The target was the antibiotic biosynthesis monooxygenase from Acidimicrobiaceae bacterium.

Target sequence: MLIVAGTINVDPADVPLLRAAAALMMAATHQEPGNIEYVFSVSVADPGNVQIFEIWESADDLEKHFTLPHMATFQSTLKELTITGRALHRYEVASSEPM

Starting antibody Fv, each chain numbered sequentially: VH: QVQLQQSGAELVKPGASVKISCKASGVDLKKLILNWVKQRPGKGLEWIGQILLSEGATNYNGKFKGKATLTADKSSSTAYMQLSSLSSEDSAVYFCARIVFYESKDNDDYWGQGTSVTVSS VL: DIQMTQTTSSLSASLGDRVTISCRASQDISNYLNWYQQKPDGTVKLLIYYTNKLYSGVPSRFSGSGSGTDYSLTISNLEQEDIATYFCQQLKSYPFTFGGGTKLEIK

Here is the predicted structure of the unmutated complex.
């Protein structure tokens, strides 16, 4: 089990374009085998700060995700945005328990 | 089970616009990406674009930008396609479809019955 | 755009025959290919997804194969109900382009 988590910072003027592209990206990604969670969230305190949270069953599932057409379209949209920062990490999950 | 019910046949004049509908049932709207496909005799099938029903987000084939406009009404579970500035080249059967593409987690592929649009002078 | 080519636009075969319909992509599509059947009444149904996965409710006489740019649909033991036009579609990249179709007639 893997978690991909972090942030991207965009010019707040670009958030409407990002929101539209992200909605399609999330819906298509949720159909992938091995996707457990895939969420983009905009900070209420900082509208240019976008939180990213993903859970994948395996590294192979995440690798396949990067080859799919909705990923390519989303990456093309990102190239049109003013991105002022990125901090994304991949975490291998040692254990997961309900609280 | 997913069902896609399309609106009836349209006979329209050149230069007009037409709006056809596709009503979805039996599916979680948050997951439903609807595709639109054009079929003309002798031209085969052309993918027009897709729409996420719940949010209205779209992705178009560049050939159809400016010709087709996809919209959605979440409250009625209905997607719409408007075709503008109609010409004889727009005479076709138009399908809405949910398309499976990968080792599908939820293996639902459905095509609507098609809507015939005839543009005649 | 990825072009999909079905070089055979129509073919005739006899009941019980085995036929193969070919589909070629202009570039690698990494097995992201579906096969559809369109009946004479216009109804479209999925037969095969992801090159070789049989869709639920489809008879096992339908099978798919291929990789890279070259793909095929095989229909064994042809039945009267197999009179239809068969299309391939790639789903590797947008726009999701279709082959021109192969019309199957039974002698």
């Amino acid at each position: 089990m893997l978690i991909v988590a972090g942030t991207i910072n965009v010019d707040p003027a670009d958030v409407p374009l990002l929101r539209a592209a992200a909605a399609l990206m999330m819906a298509a990604t949720h159909q992938e085998p091995g996707n457990i969670e895939y969420v983009f969230s905009v900070s209420v305190a900082d509208p240019g700060n976008v939180q990213i949270f993903e859970i994948w069953e395996s590294a192979d599932d995440l690798e396949k995700h990067f080859t799919l057409p909705h990923m390519a379209t989303f990456q093309s949209t990102l190239k049109e945005l003013t991105i002022t920062g990125r901090a994304l990490h991949r975490y291998e999950v040692a254990s997961s328990e309900p609280m | 089970q997913v069902q896609l019910q399309q609106s009836g046949a349209e006979l329209v004049k050149p230069g007009a616009s037409v709006k056809i509908s596709c009503k979805a049932s039996g599916v979680d709207l948050k997951k439903l990406i609807l595709n639109w496909v054009k079929q003309r005799p002798g031209k085969g099938l052309e993918w027009i674009g897709q729409i996420l029903l719940s949010e209205g987000a779209t992705n178009y084939n560049g050939k159809f930008k400016g010709k087709a406009t996809l919209t959605a009404d979440k409250s009625s579970s209905t997607a719409y396609m408007q075709l503008s500035s109609l010409s004889s080249e727009d005479s076709a059967v138009y399908f809405c479809a949910r398309i499976v593409f990968y080792e599908s987690k939820d293996n639902d592929d459905y095509w609507g019955q098609g809507t015939s649009v005839t543009v005649s002078s | 755009d990825i072009q999909m080519t079905q070089t055979t636009s129509s073919l005739s075969a006899s009941l019980g025959d085995r036929v193969t319909i070919s589909c070629r992509a202009s570039q690698d599509i990494s097995n992201y290919l579906n096969w559809y059947q369109q009946k004479p009444d216009g109804t479209v149904k999925l037969l095969i997804y992801y090159t070789n996965k049989l869709y639920s409710g489809v008879p096992s006489r339908f099978s798919g194969s291929g990789s890279g740019t070259d793909y095929s649909l095989t229909i064994s033991n042809l039945e009267q109900e197999d009179i239809a036009t068969y299309f391939c579609q790639q789903l590797k990249s947008y726009p999701f382009t279709f082959g021109g179709g192969t019309k199957l007639e039974i002698k």

All structures and binding effects below were computed rather than measured.

The predicted binding call for heavy p.Glu55Ala was a loss. In CDR-H2, Glu55 had rested against Ala23 on a target helix, and the variant could not be placed reliably on the target. Alanine may have been too short to keep that contact, although the charge was removed too.

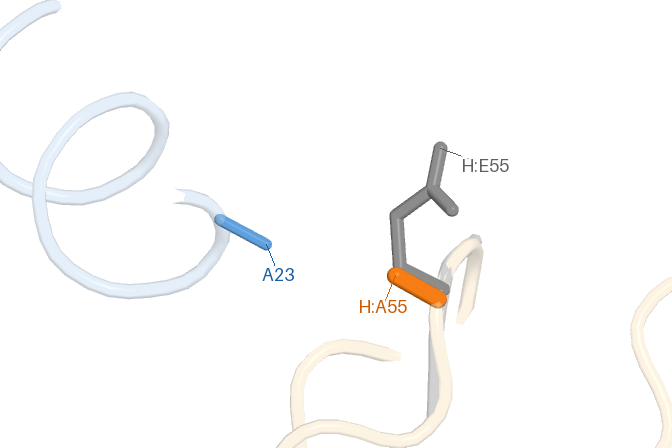
Heavy p.Glu55Ala beside target Ala23, with the old side chain in gray, the new one in orange and target residues in blue. Throughout, dashed lines are the polar contacts of just the one model drawn; the text goes by what most predictions agree on, which may be fewer bonds.

After heavy p.Leu52Phe with light p.Leu91Thr, the binder was predicted to hold the target far more loosely than the incumbent, still the starting design. Heavy Leu52 in CDR-H2 had covered target Ala23, Leu24 and Ala27, while light Leu91 in CDR-L3 only grazed target Pro69. No dependable complex emerged, and this variant alone could not separate the two effects.

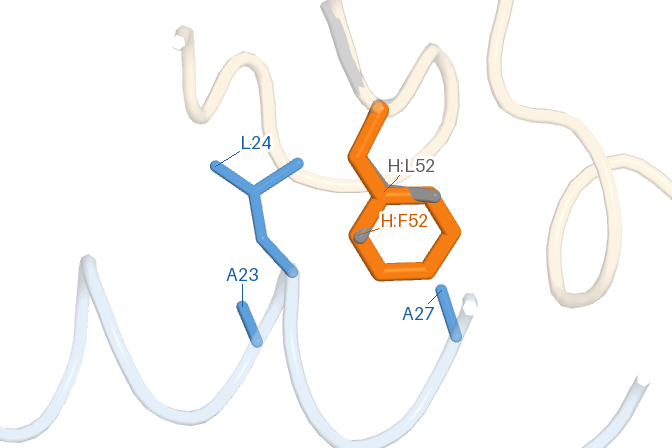
Heavy p.Leu52Phe with target Ala23, Leu24 and Ala27.

Heavy p.Asn59Leu amounted to a neutral change in modelled binding. Asn59 in CDR-H2 had brushed target Leu24 and Thr73. Leucine packed against Thr73, but heavy Leu52 lost target Leu24, so one contact may have offset the other.

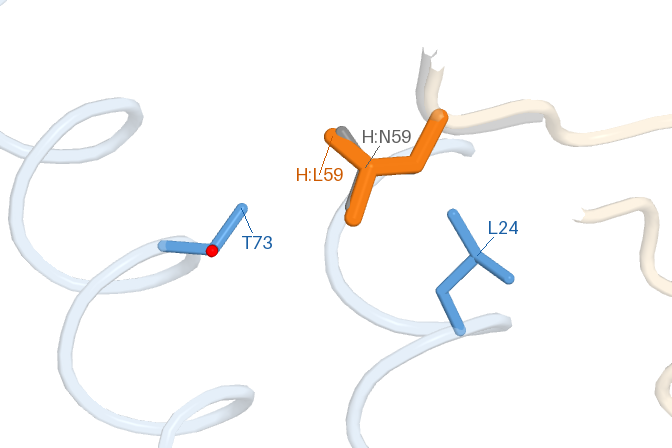
Heavy p.Asn59Leu with target Leu24 and Thr73.

For heavy p.Lys30Thr, the computed call was no change. The CDR-H1 lysine had scarcely reached target Ala27, and threonine made no lasting contact, suggesting that the position contributed little. Heavy Tyr102 picked up target Glu32 without evident benefit.

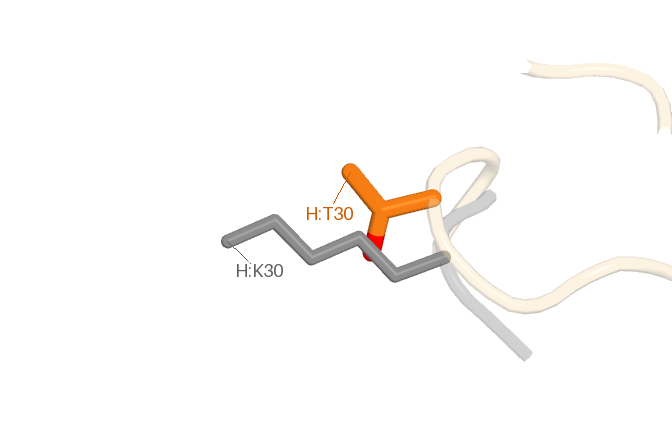
Heavy p.Lys30Thr, with no target residue near enough to be drawn.

With light p.Ser93Phe, the binder was expected to hold on about as tightly as the incumbent. Both side chains at this CDR-L3 position only skimmed target Pro69, so the ring apparently found little to cover. Heavy Tyr102 gained target Glu32, while heavy Ile33 and Leu52 both lost target Leu24.

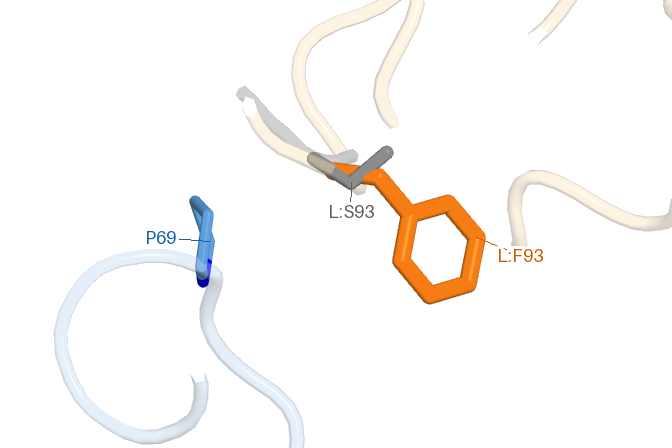
Light p.Ser93Phe near target Pro69.

Light p.Leu91Asn came out neutral in the prediction. Like leucine, asparagine was only marginally in touch with target Pro69, probably why a polar group of similar size was tolerated. Heavy Leu52 again lost target Leu24.

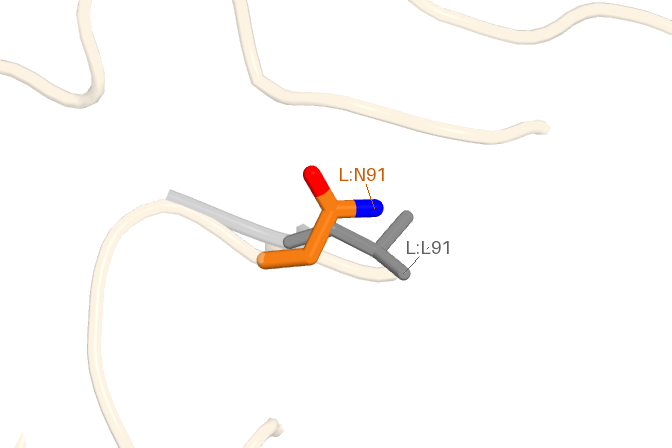
Light p.Leu91Asn, with no target residue within drawing range.

The predicted call for heavy p.Ala57Leu with heavy p.Asn59Ile was a large loss. In CDR-H2, Ala57 had sat against target Ala20 and Leu24, with Asn59 at the fringe of target Leu24 and Thr73. The variant had no reliable binding arrangement. Crowding against the helix was plausible, but neither substitution was tested alone.

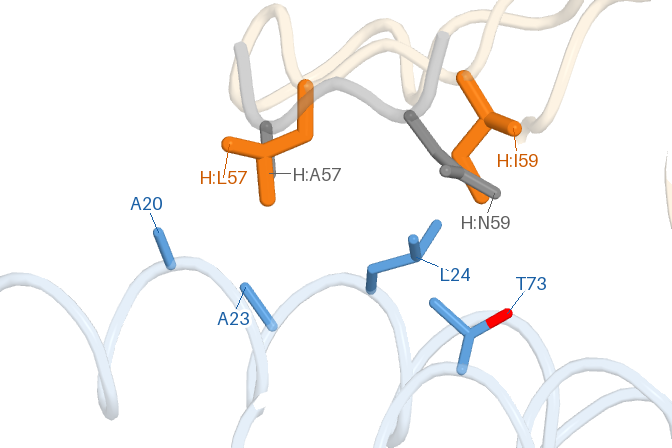
Heavy p.Ala57Leu and p.Asn59Ile with target Ala20, Ala23, Leu24 and Thr73.

After heavy p.Ala57Gly, the modelled hold on the target was about as tight as the incumbent's. Removing the methyl group left only glancing contact with target Ala20 and Leu24. Staying small seemed to matter more here than the packing itself.

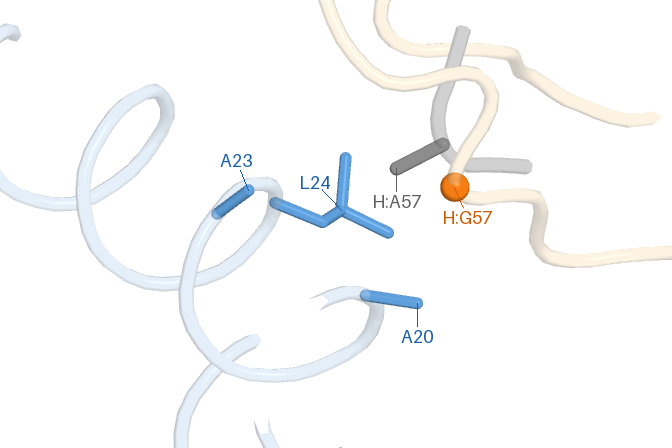
Heavy p.Ala57Gly with target Ala20, Ala23 and Leu24.

Heavy p.Glu55Thr together with heavy p.Tyr102Arg was a major setback for predicted binding. Glu55 had contacted target Ala23, while Tyr102 in CDR-H3 had packed against target Pro33 and Lys64 and hydrogen-bonded to that lysine. The variant's position on the target was uncertain. Arginine could have been repelled by Lys64, but the loss of Glu55, already costly once, might also have been responsible.

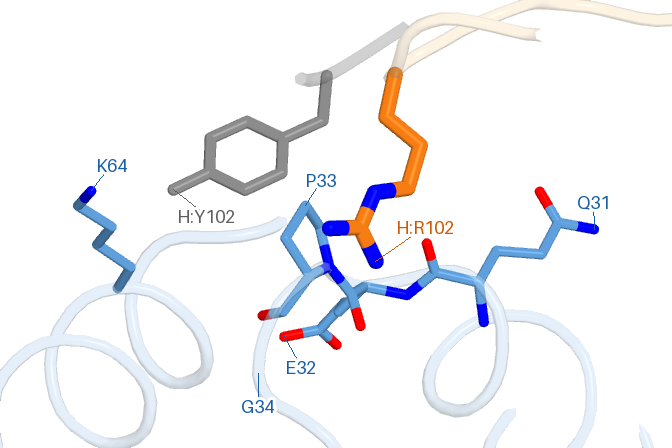
Heavy p.Tyr102Arg, superimposed on the earlier design's pose, with target Gln31, Glu32, Pro33, Gly34 and Lys64.

The computed call for heavy p.Lys31Arg with light p.Leu91Phe was a gain. Heavy Lys31 in CDR-H1 had only grazed target Gln31, whereas arginine packed against target His30 and hydrogen-bonded to it, as its flat, donor-rich guanidinium group is suited to do. Light Phe91 remained at the edge of target Pro69, and light Phe96 lost its contact with that proline. The contacts pointed toward arginine, but its effect was not isolated. Both substitutions were carried forward in the new incumbent.

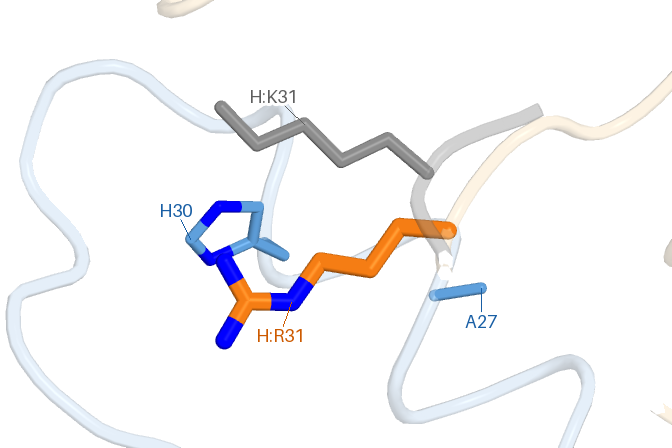
Heavy p.Lys31Arg with target Ala27 and His30.

With heavy p.Leu52Phe alone, the binder was predicted to hold on far more loosely than the incumbent. Phenylalanine met the same target residues as leucine, Ala23, Leu24 and Ala27, while heavy Tyr102 lost target Leu68. These contacts did little to explain so large a drop. The rigid ring may have fitted the helix poorly, which could also account for the earlier pair containing it.

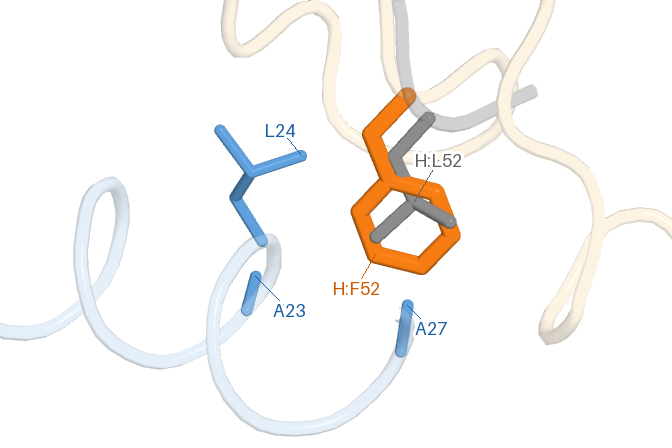
Heavy p.Leu52Phe against target Ala23, Leu24 and Ala27.

Heavy p.Phe101Tyr was a neutral change in the prediction. Phe101 in CDR-H3 had packed against target His70. Tyrosine kept that contact and added a hydrogen bond to His70 and packing on target Pro69, but heavy Tyr102 lost target Leu68. The hydroxyl was accommodated without a net benefit, so phenylalanine stayed.

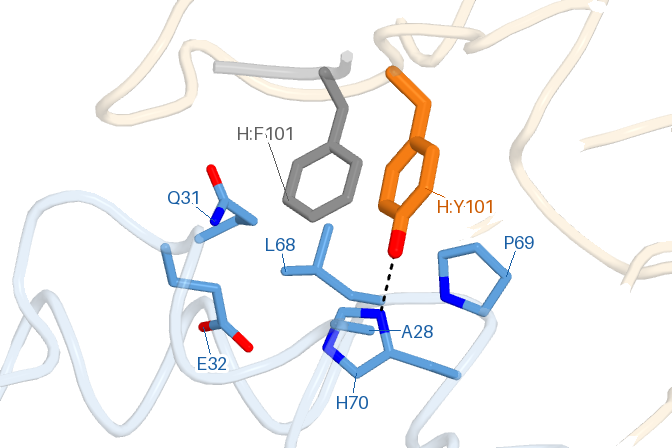
Heavy p.Phe101Tyr with target Ala28, Gln31, Glu32, Leu68, Pro69 and His70.

For heavy p.Ala57Ile with light p.Ser93Ile, the modelled binding call was a loss. Heavy Ile57 kept target Ala20 but not Leu24, and nearby heavy Glu55 came off target Ala23. Light Ile93, like serine, hardly reached target Pro69. Since light position 93 had tolerated phenylalanine, bulk at heavy position 57 was the likelier cause, though this was not tested separately.

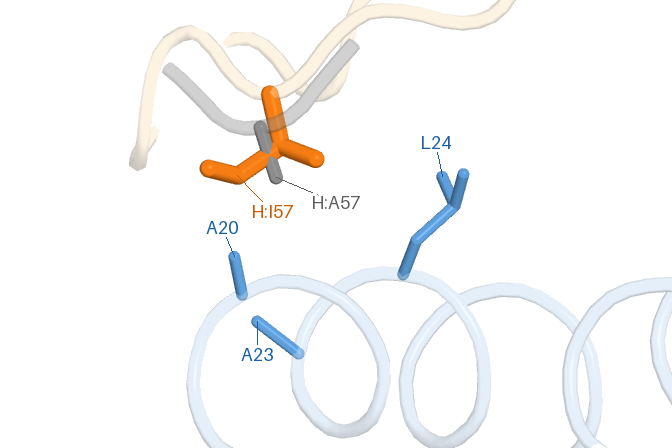
Heavy p.Ala57Ile with target Ala20, Ala23 and Leu24.

After heavy p.Phe101Leu, the binder was expected to hold the target more loosely than the incumbent. Leucine only brushed target His70, where phenylalanine had packed, and light Phe96 regaining target Pro69 did not compensate. Taken with the tyrosine result, this suggested a preference for an aromatic ring.

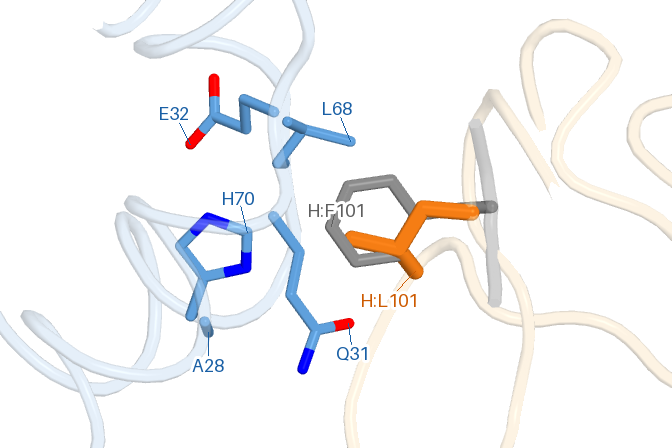
Heavy p.Phe101Leu with target Ala28, Gln31, Glu32, Leu68 and His70.

Light p.Tyr94His was a predicted improvement. Tyr94 in CDR-L3 had lain against target Pro69. Histidine kept that packing and added a hydrogen bond to target Thr73, its smaller ring apparently placing a nitrogen within reach of the threonine. Light Phe96 recovered Pro69, while heavy Tyr102 lost target Leu68. This variant became the incumbent.

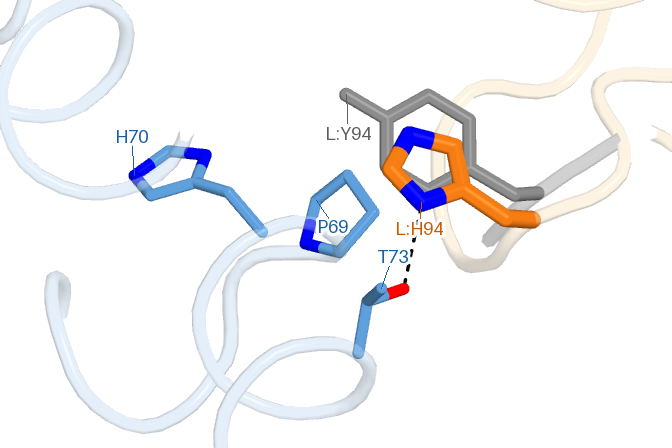
Light p.Tyr94His with target Pro69, His70 and Thr73.

The computed call for light p.Phe91Trp was a gain. Where phenylalanine had only skimmed target Pro69, tryptophan packed against target Leu68, and heavy Phe101 gained Pro69. The larger indole probably reached hydrophobic surface on this target loop that the smaller residues had missed. The substitution was carried into the incumbent.

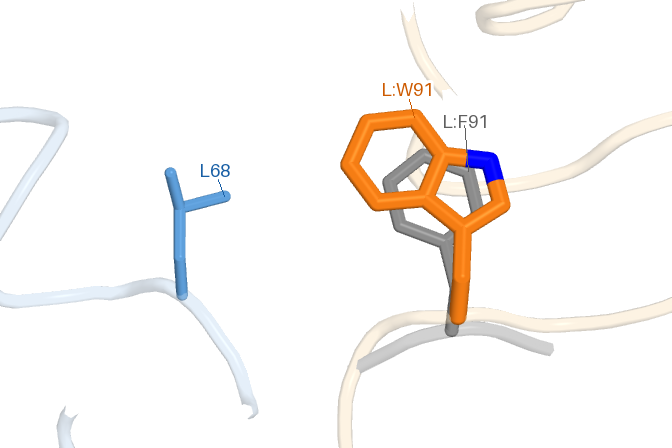
Light p.Phe91Trp with target Leu68.

With light p.His94Asn, the modelled hold was far looser than the incumbent's. Asparagine kept neither the packing on target Pro69 nor the hydrogen bond to target Thr73. CDR-H3 contacts also shifted: heavy Phe101, Tyr102 and Asn107 lost target Pro69, Pro33 and Gln31, respectively. Tyr102 gained target His70 and a hydrogen bond to the backbone of target Ala28, and heavy Lys105 bonded to the backbone of target His30, but these did not make up the loss. A polar group without a ring appeared insufficient at light position 94.

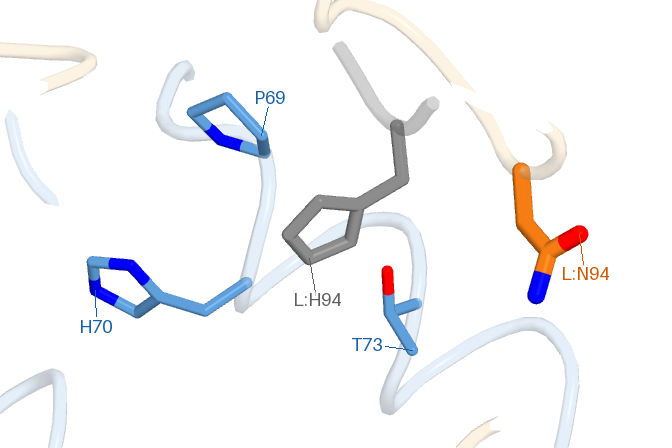
Light p.His94Asn with target Pro69, His70 and Thr73.

The best design overall carried heavy p.Lys31Arg, light p.Leu91Trp and light p.Tyr94His. It was predicted to bind far better than the starting design, with a confidently modelled interface.

Final sequence: VH: QVQLQQSGAELVKPGASVKISCKASGVDLKRLILNWVKQRPGKGLEWIGQILLSEGATNYNGKFKGKATLTADKSSSTAYMQLSSLSSEDSAVYFCARIVFYESKDNDDYWGQGTSVTVSS VL: DIQMTQTTSSLSASLGDRVTISCRASQDISNYLNWYQQKPDGTVKLLIYYTNKLYSGVPSRFSGSGSGTDYSLTISNLEQEDIATYFCQQWKSHPFTFGGGTKLEIK

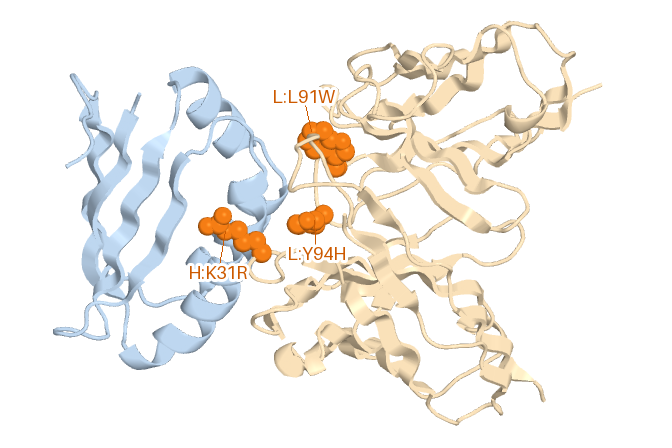
The whole final complex, with the target in pale blue, the binder in pale orange and side chains differing from the start as orange spheres.

Against the target helix from Ala20 to Ala28, the predictions favored compact hydrophobic side chains: leucine at heavy 52 and alanine or glycine at heavy 57, alongside heavy Ile33, which was never varied. They also favored keeping heavy Glu55 against target Ala23. Heavy Arg31 extended this patch to target His30, although its benefit was seen only as part of a pair. Heavy Tyr102 and Asn107 covered the target's Gln31 to Pro33, but neither was tested on its own.

Around target Leu68 and Pro69, the predictions favored rings: tryptophan at light 91, phenylalanine or tyrosine at heavy 101, and histidine at light 94, which could also hydrogen-bond to target Thr73. Light Tyr32 and Phe96, both unvaried, completed that patch. The substitutions tried at heavy 30 and light 93 offered nothing, nor did leucine at heavy 59. The predictions argued against phenylalanine at heavy 52, shortening heavy Glu55, removing the ring at heavy 101 or light 94 and, less certainly, adding bulk at heavy 57 or arginine at heavy 102.